# Mutations in a minibinder against a PAS domain-containing protein

The target was a PAS domain-containing protein from Methanosarcina siciliae, or possibly one domain of it.

Target sequence: MVDYTQLFNNDYAVMLLIDPESLYIINANNAASNYYGWSCEELRQKKISQIDILSEIKMKAKLSEAKKGIKHHFTFKHQLRNHEIHDVEICAIPINTEEKTLLCFIVRDITETKKVEEESLLIDEYAEKDLVCI

Starting binder sequence: SDIEEIEEMIPILRQMLRTLREQEPKADPEFAPILRKIIKLAEKALRKLEREKREAERRRRRRQ

Backbone model:
């Protein structure tokens, strides 16, 4: 079979294939299953709006921008199976087929990065208040 | 295996590569390596499909 399966089913990057009209997850790789906590089969039964905390209307609007090629980079909040809410960074790649345009999401968890960034801003704020350290 | 499947997938991979190559330089330093890895995987898949297309075309010519 074609090596396309290895592109999607790599273990390195969390990847989802999404129908921007129905919001259903059409496919999910093993990395996505491990990250979200649901099997690939379970993920294919879900809408991305059931994982993201945005309403369906707001989600469709953002995915429309990606479908049109206007914007490819997004930050969302995703709820995992264990109910934890994580910040995620997404590169959304439109895939044009004869029947419709789908979106391939490449997902990076940025929860720890944002936590470190927030702590750094607090430290910088103290420095800006002219704390004198000898 | 089907030549139709190969011919459908090649344009899809080329479009993905164009978008990925456009977005990779714009990505944050920690995201860019992820995109570069996906680019390499897509390039490998495309080379394999193009090779399979040539083989399928040779089989078709021999039967004519």
């Amino acid at each position: 079979m074609v090596d396309y399966t290895q592109l999607f089913n790599n273990d390195y990057a969390v990847m989802l294939l999404i129908d921007p009209e129905s919001l259903y997850i059409i496919n999910a790789n093993n990395a996505a299953s491990n990250y979200y906590g649901w099997s690939c089969e379970e993920l294919r039964q879900k809408k991305i709006s059931q994982i993201d905390i945005l309403s369906e209307i707001k989600m469709k609007a953002k995915l429309s921008e990606a479908k049109k090629g206007i914007k490819h980079h997004f930050t969302f909040k995703h709820q995992l199976r264990n109910h934890e809410i994580h910040d995620v960074e997404i590169c959304a790649i439109p895939i044009n087929t004869e029947e419709k345009t789908l979106l391939c999401f490449i997902v990076r968890d940025i929860t720890e990065t944002k936590k470190v960034e927030e702590e750094s801003l607090l430290i910088d704020e103290y420095a800006e208040k002219d704390l004198v350290c000898i | 295996s089907d030549i139709e499947e190969i011919e459908e997938m090649i344009p899809i991979l080329r479009q993905m590569l164009r978008t990925l190559r456009e977005q990779e330089p714009k990505a944050d330093p920690e995201f860019a390596p992820i995109l570069r890895k996906i680019i390499k995987l897509a390039e490998k898949a495309l080379r394999k499909l193009e090779r399979e297309k040539r083989e399928a075309e040779r089989r078709r010519r021999r039967r004519q």

All structures and effects on binding described here were computed, and none was measured.

## Step 1: phenylalanine at 20, proline at 37

The binder received phenylalanine in place of Leu20 in its first helix and proline in place of Lys37 in its second. The starting design had no reliable placement on the target, so neither original residue had assignable contacts. The variant scored below it and was dropped. Placement remained uncertain; proline may have disturbed the helix, but its effect was not isolated.

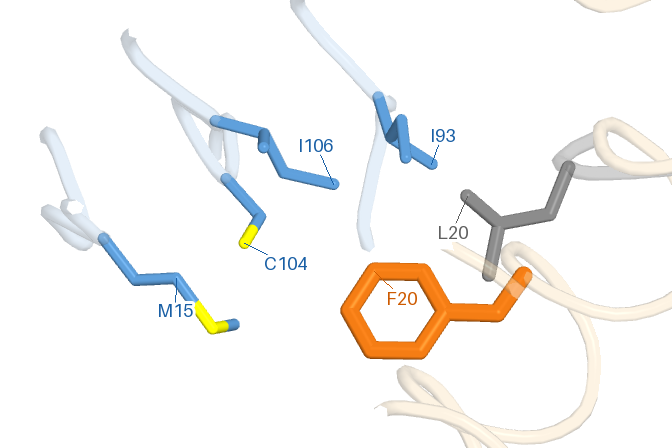
Phenylalanine (new side chain, orange) in place of Leu20 (old side chain, gray), with target Met15, Ile93, Cys104 and Ile106 in blue. In every panel, a dashed line is a polar contact in that particular model; the description keeps to bonds found in a majority of the models.

## Step 2: leucine at 15

Leucine was tried in place of Gln15, a first-helix residue whose partners were unknown. The two designs scored about level, and the starting design remained the current lead. The added hydrophobic side chain did not settle the binder's position.

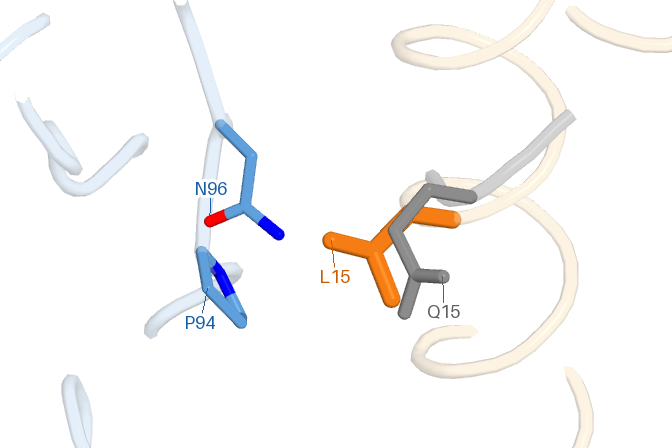
Leucine in place of Gln15, with target Pro94 and Asn96.

## Step 3: methionine at 13, histidine at 23, tyrosine at 48

This step put methionine in place of Leu13 and histidine in place of Gln23 in the first helix, and tyrosine in place of Lys48 in the second. None had defined contacts. The combination was inferior by the score and was discarded, with no dependable interface to explain why.

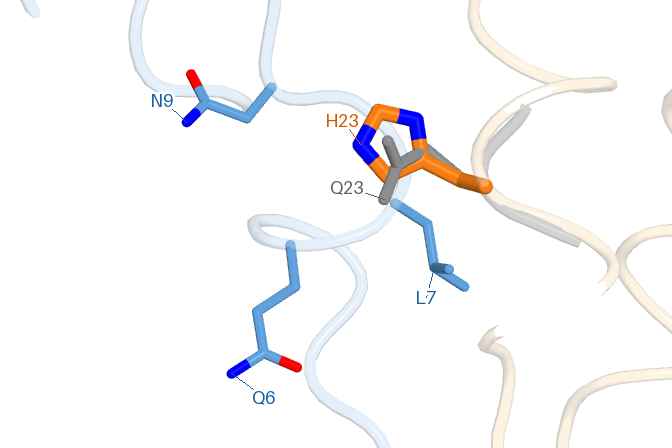
Histidine in place of Gln23, with the old binder superimposed on the new pose and target Gln6, Leu7 and Asn9 drawn.

## Step 4: glycine at 30

The loop between the helices took glycine in place of Glu30, whose contacts were also unresolved. The mutation was predicted to improve binding and was kept. The binder now had a defined position, with Gly30 grazing target Arg108. Glycine's lack of a side chain and its backbone freedom may have let the loop fit against the target.

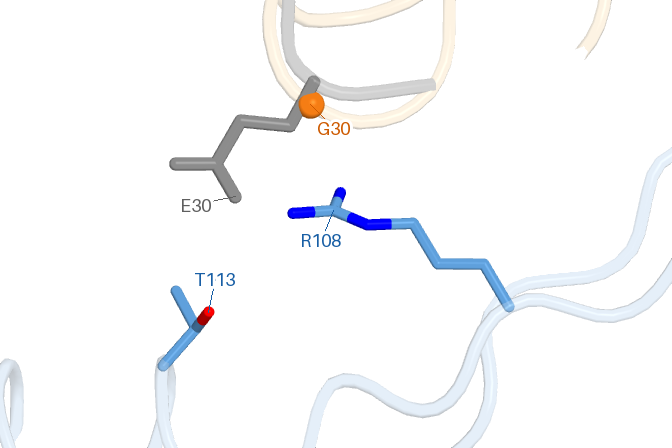
Glycine in place of Glu30, with target Arg108 and Thr113.

## Step 5: arginine at 37, serine at 42

The second helix received arginine in place of Lys37, which lay against target Tyr12, and serine in place of Ala42, which touched target Leu7. The pair scored above the current lead and was carried forward. Arg37 stayed on Tyr12, and Ser42 had no lasting contact, while binder Met9 and Leu13 now reached Leu7. Arginine's flat guanidinium group may suit the aromatic ring, although either mutation could have produced the gain.

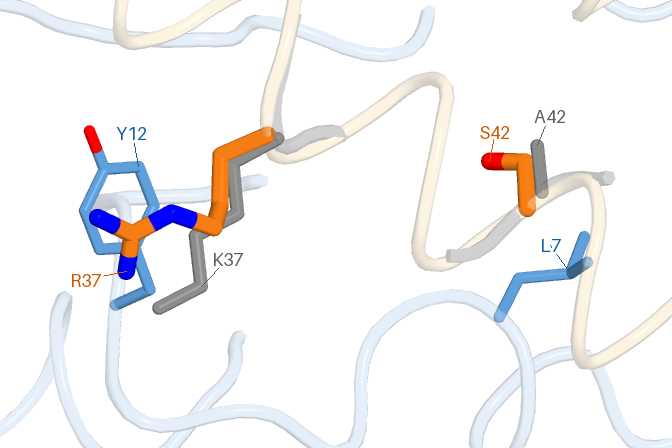
Arginine in place of Lys37 and serine in place of Ala42, with target Leu7 and Tyr12.

## Step 6: methionine at 30

Methionine went in place of Gly30, the loop residue that lightly touched target Arg108. The variant scored far below the current lead, so glycine stayed. The binder could no longer be placed reliably, suggesting that this turn accommodated a long side chain poorly, whether charged or hydrophobic.

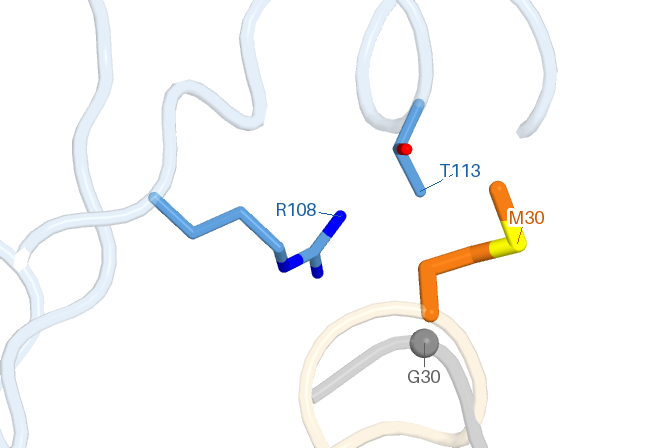
Methionine in place of Gly30, with target Arg108 and Thr113.

## Step 7: arginine at 8 and 11, leucine at 38

The mutations were arginine in place of both Glu8 and Pro11 in the first helix, and leucine in place of Ile38 in the second. Glu8 had touched target Val2 and sat near the like-charged target Glu98, Pro11 had no regular partner, and Ile38 had contacted target Ala13 and Ile106.

The result was superior by the score and became the current lead. Arg8 had no steady contact, Arg11 brushed Glu98, and Leu38 added target Leu7 to the earlier partners. Binder Gln15 gained a hydrogen bond to the target Asn96 backbone, and Met16 met target Cys104, while Met9 left target Tyr4 and Leu7. Relief of charge repulsion, removal of a helical proline and better packing were all plausible contributors.

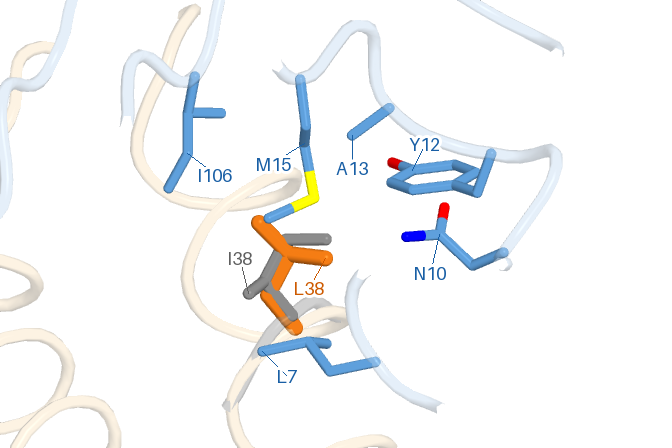
Leucine in place of Ile38, with target Leu7, Asn10, Tyr12, Ala13, Met15 and Ile106.

## Step 8: leucine at 12, isoleucine at 19

The first helix took leucine in place of Ile12, which rested on target Tyr4 and Ile95, and isoleucine in place of Thr19, which rested on target Ile93. Together they were predicted to impair binding severely, and neither was retained. The binder's position became uncertain. Altered branching at 12 or extra bulk at 19 may have spoiled a close fit.

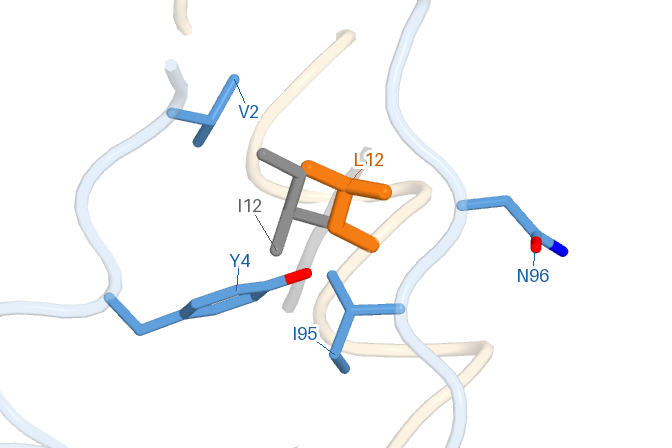
Leucine in place of Ile12, with target Val2, Tyr4, Ile95 and Asn96.

## Step 9: tyrosine at 34 and 35

Tyrosine was introduced in place of both Ile34 and Leu35 in the second helix. Ile34 had contacted target Tyr12 and Arg108, and Leu35 target Cys91. By the score, the variant was far inferior, and it was set aside.

Tyr34 added contact with target Ile106 and a hydrogen bond to the target Val107 backbone, while Tyr35 hydrogen-bonded to target His73. However, binder Gln23 and Phe31 both lost Cys91, and Phe31 also lost target Ile90. The larger rings probably made their contacts at the expense of their neighbors.

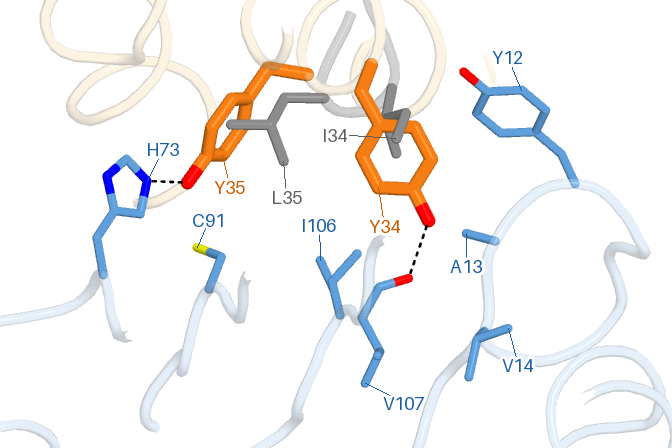
Tyrosine in place of Ile34 and Leu35, with target Tyr12, Ala13, Val14, His73, Cys91, Ile106 and Val107.

## Step 10: valine at 19

Valine was put in place of Thr19, which leaned on target Ile93. This mutation was expected to help binding and joined the current lead. Val19 touched target His72 as well as Ile93, and binder Gln15 settled against target Asn96. Valine swaps threonine's hydroxyl for a methyl group, so it likely offered a more nonpolar surface without isoleucine's extra bulk.

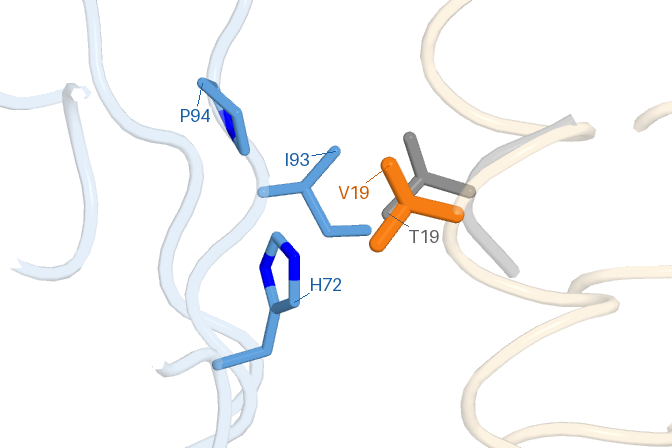
Valine in place of Thr19, with target His72, Ile93 and Pro94.

## Step 11: methionine at 34

Methionine was tested in place of Ile34, then in contact with target Arg108. Predicted binding was essentially unchanged, and isoleucine was retained. Met34 lay against target Tyr12 and Ala13 instead, apparently an even trade.

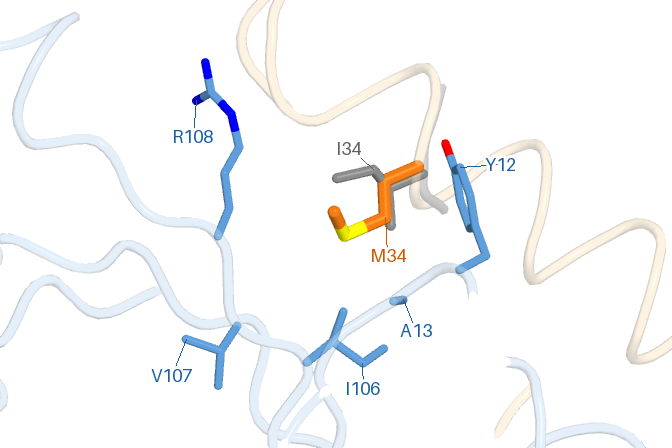
Methionine in place of Ile34, with target Tyr12, Ala13, Ile106, Val107 and Arg108.

## Step 12: valine at 23

Late in the first helix, valine went in place of Gln23, which touched target His72 and Cys91. The variant scored above the current lead and replaced it. Val23 kept both partners and added target His73, suggesting that a compact nonpolar group suited this patch. Binder Asp28 exchanged a salt bridge with target Arg108 for a backbone hydrogen bond to target Glu89. Binder Ile34 reached target Ala13, while Gln15 let go of target Asn96.

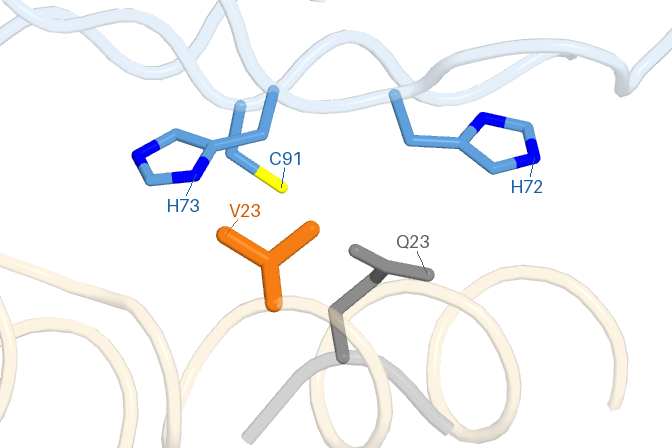
Valine in place of Gln23, with target His72, His73 and Cys91.

## Step 13: asparagine at 9, valine at 45

This step combined asparagine in place of Met9 in the first helix with valine in place of Ala45 in the second. Met9 had only skimmed target Val2 and Asp3, and Ala45 had no consistent partner. The pair proved superior by the score and was adopted.

Asn9 lay against Asp3 and hydrogen-bonded to the target Tyr4 backbone, while Val45 met target Gln6 and Leu7. Binder Ile6, Arg8 and Leu13 gained contact with target Met1, Glu98 and Tyr4, respectively. The amide and the larger nonpolar group may together have secured the target's N-terminal segment; their contributions were not separated.

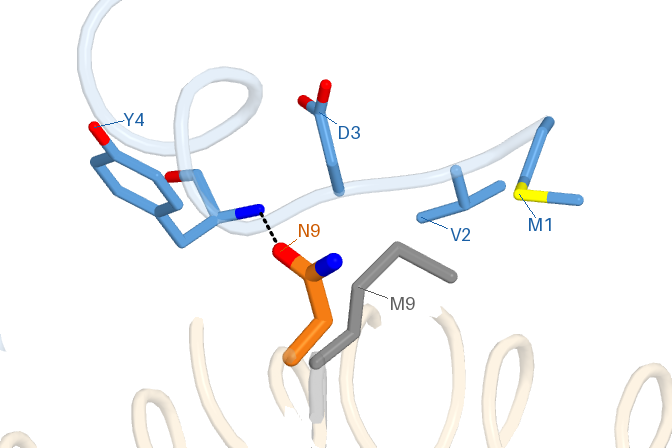
Asparagine in place of Met9, with target Met1, Val2, Asp3 and Tyr4.

## Step 14: isoleucine at 49

The second helix received isoleucine in place of Leu49, which touched target Val2. The variant scored on a par with the current lead and was not kept. Ile49 added target Asp3 and binder Arg8 reached target Thr97, but binder Lys48 lost Val2, so the changes may have offset one another.

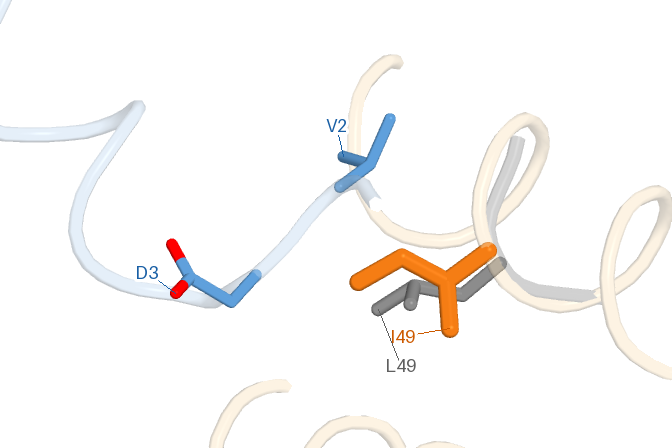
Isoleucine in place of Leu49, with target Val2 and Asp3.

## Step 15: proline at 38

Proline went in place of Leu38, which sat against target Tyr12, Ala13 and Ile106. The mutation was expected to hurt binding greatly and was rejected. Pro38 retained only Tyr12, and distant binder residues Ile6 and Asn9 lost their hold on the target's N-terminus, although Asp28 regained its salt bridge to target Arg108 and Leu35 met target Cys91. Proline lacks a backbone amide hydrogen and probably distorted the helix as well as removing packing.

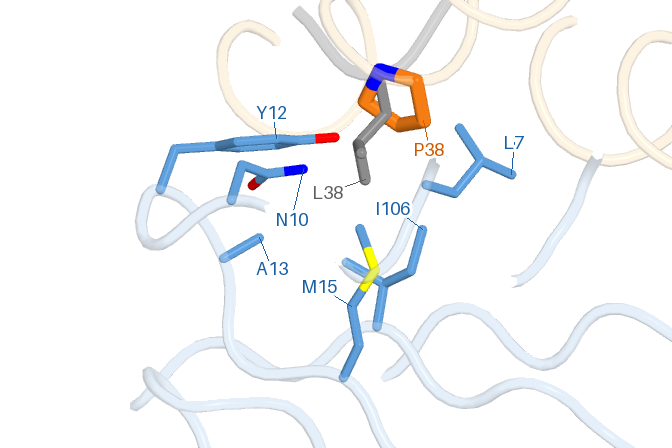
Proline in place of Leu38, with target Leu7, Asn10, Tyr12, Ala13, Met15 and Ile106.

## Step 16: valine at 49

Valine was tried in place of Leu49, the neighbor of target Val2. It was neither clearly superior nor inferior by the score, and leucine stayed. Val49 kept the same contact, suggesting that several aliphatic shapes served equally here.

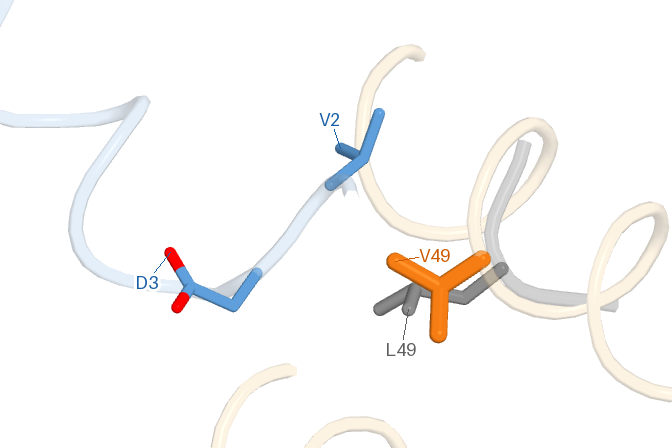
Valine in place of Leu49, with target Val2 and Asp3.

## Step 17: valine at 20, glutamate at 30, isoleucine at 37

The binder took valine in place of Leu20, glutamate in place of Gly30 and isoleucine in place of Arg37. Leu20 had contacted target Ile93, the Gly30 backbone had hydrogen-bonded to target Arg108, and Arg37 had lain on target Tyr12. The set was predicted to impair binding and was dropped.

Val20 only grazed target Cys91, Ile93 and Ile106, Glu30 bonded to target Thr113 instead of Arg108, and Ile37 stayed on Tyr12. Binder Arg8 and Met16 lost packing against target Glu98 and Ile95, respectively, and binder Asn9 lost its hydrogen bond. Shorter reach at 20 or an altered loop could have been responsible.

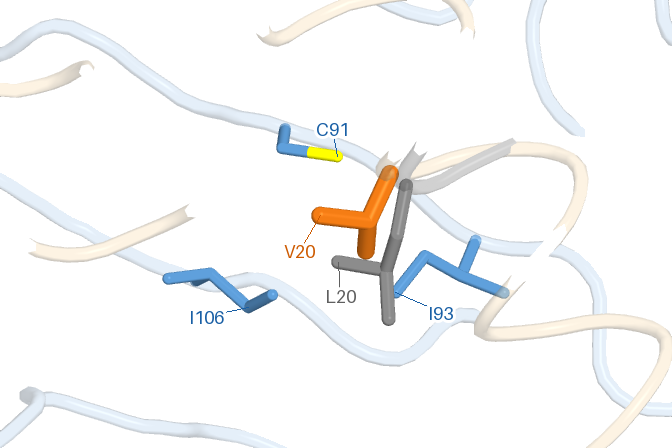
Valine in place of Leu20, with target Cys91, Ile93 and Ile106.

## Step 18: lysine at 27, alanine at 37, tyrosine at 41

Lysine in place of Ala27 in the loop accompanied alanine in place of Arg37 and tyrosine in place of Leu41 in the second helix. Ala27 had brushed target His73 and Glu89, Arg37 had touched target Tyr12, and Leu41 target Leu7. The variant scored far below the current lead and was discarded.

Lys27 grazed His73, and Ala37 still met Tyr12. Tyr41 left Leu7, lay against target Asn9, Asn10 and Tyr12, and hydrogen-bonded to the target backbone at Gln6 and Asn9. Binder Gln15 regained its bond to target Asn96, but binder Glu5, Ile6 and Asn9 lost packing on the target's N-terminus. The bulky ring may have displaced that segment, though no mutation was tested alone.

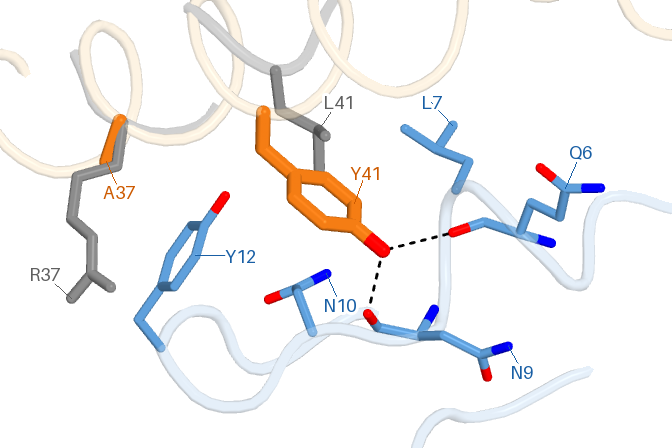
Tyrosine in place of Leu41 and alanine in place of Arg37, with target Gln6, Leu7, Asn9, Asn10 and Tyr12.

## Final design

The best design came from step 13 and carried the mutations of steps 4, 5, 7, 10, 12 and 13. It scored far above the starting design, and its interface was predicted with confidence.

Final binder sequence: SDIEEIERNIRILRQMLRVLREVEPKADPGFAPILRRLIKLSEKVLRKLEREKREAERRRRRRQ

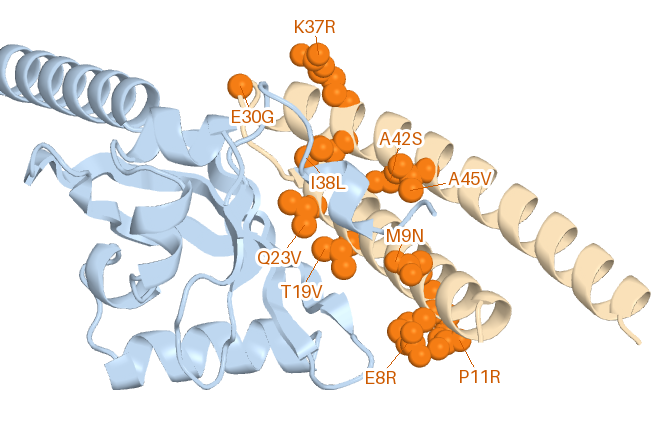
The whole final complex, with the target in pale blue, the binder in pale orange and side chains that differ from the start as orange spheres.

## What the predictions favored

The predictions favored a largely nonpolar face spread across both binder helices. Ile12, Met16, Val19, Leu20 and Val23 covered the target surface around His72, Cys91, Ile93 and Ile95, with compact valine preferred over the original polar residues at 19 and 23. Aromatic Phe31 and aliphatic Ile34, Leu35 and Leu38 covered the region around target Ala13, Ile106 and Arg108, and Arg37 lay on target Tyr12. Met16 and Phe31 were never varied, so their roles rested on modelled contacts alone.

The target's N-terminal segment was held by nonpolar binder residues at 6, 13, 41, 45 and 49, with Asn9 and Glu52 of the binder hydrogen-bonding to its backbone. Position 49 accepted leucine, isoleucine or valine, and position 34 tolerated methionine. Glycine was favored at loop position 30, and the best design paired Arg8 with target Glu98 in a salt bridge.

The predictions disfavored proline within the helices and long side chains at 30. Combinations containing tyrosine at 34 and 35 or at 41, valine at 20, or leucine at 12 with isoleucine at 19 also fared poorly. New hydrogen bonds did not rescue the tyrosine variants, which gave up established packing elsewhere.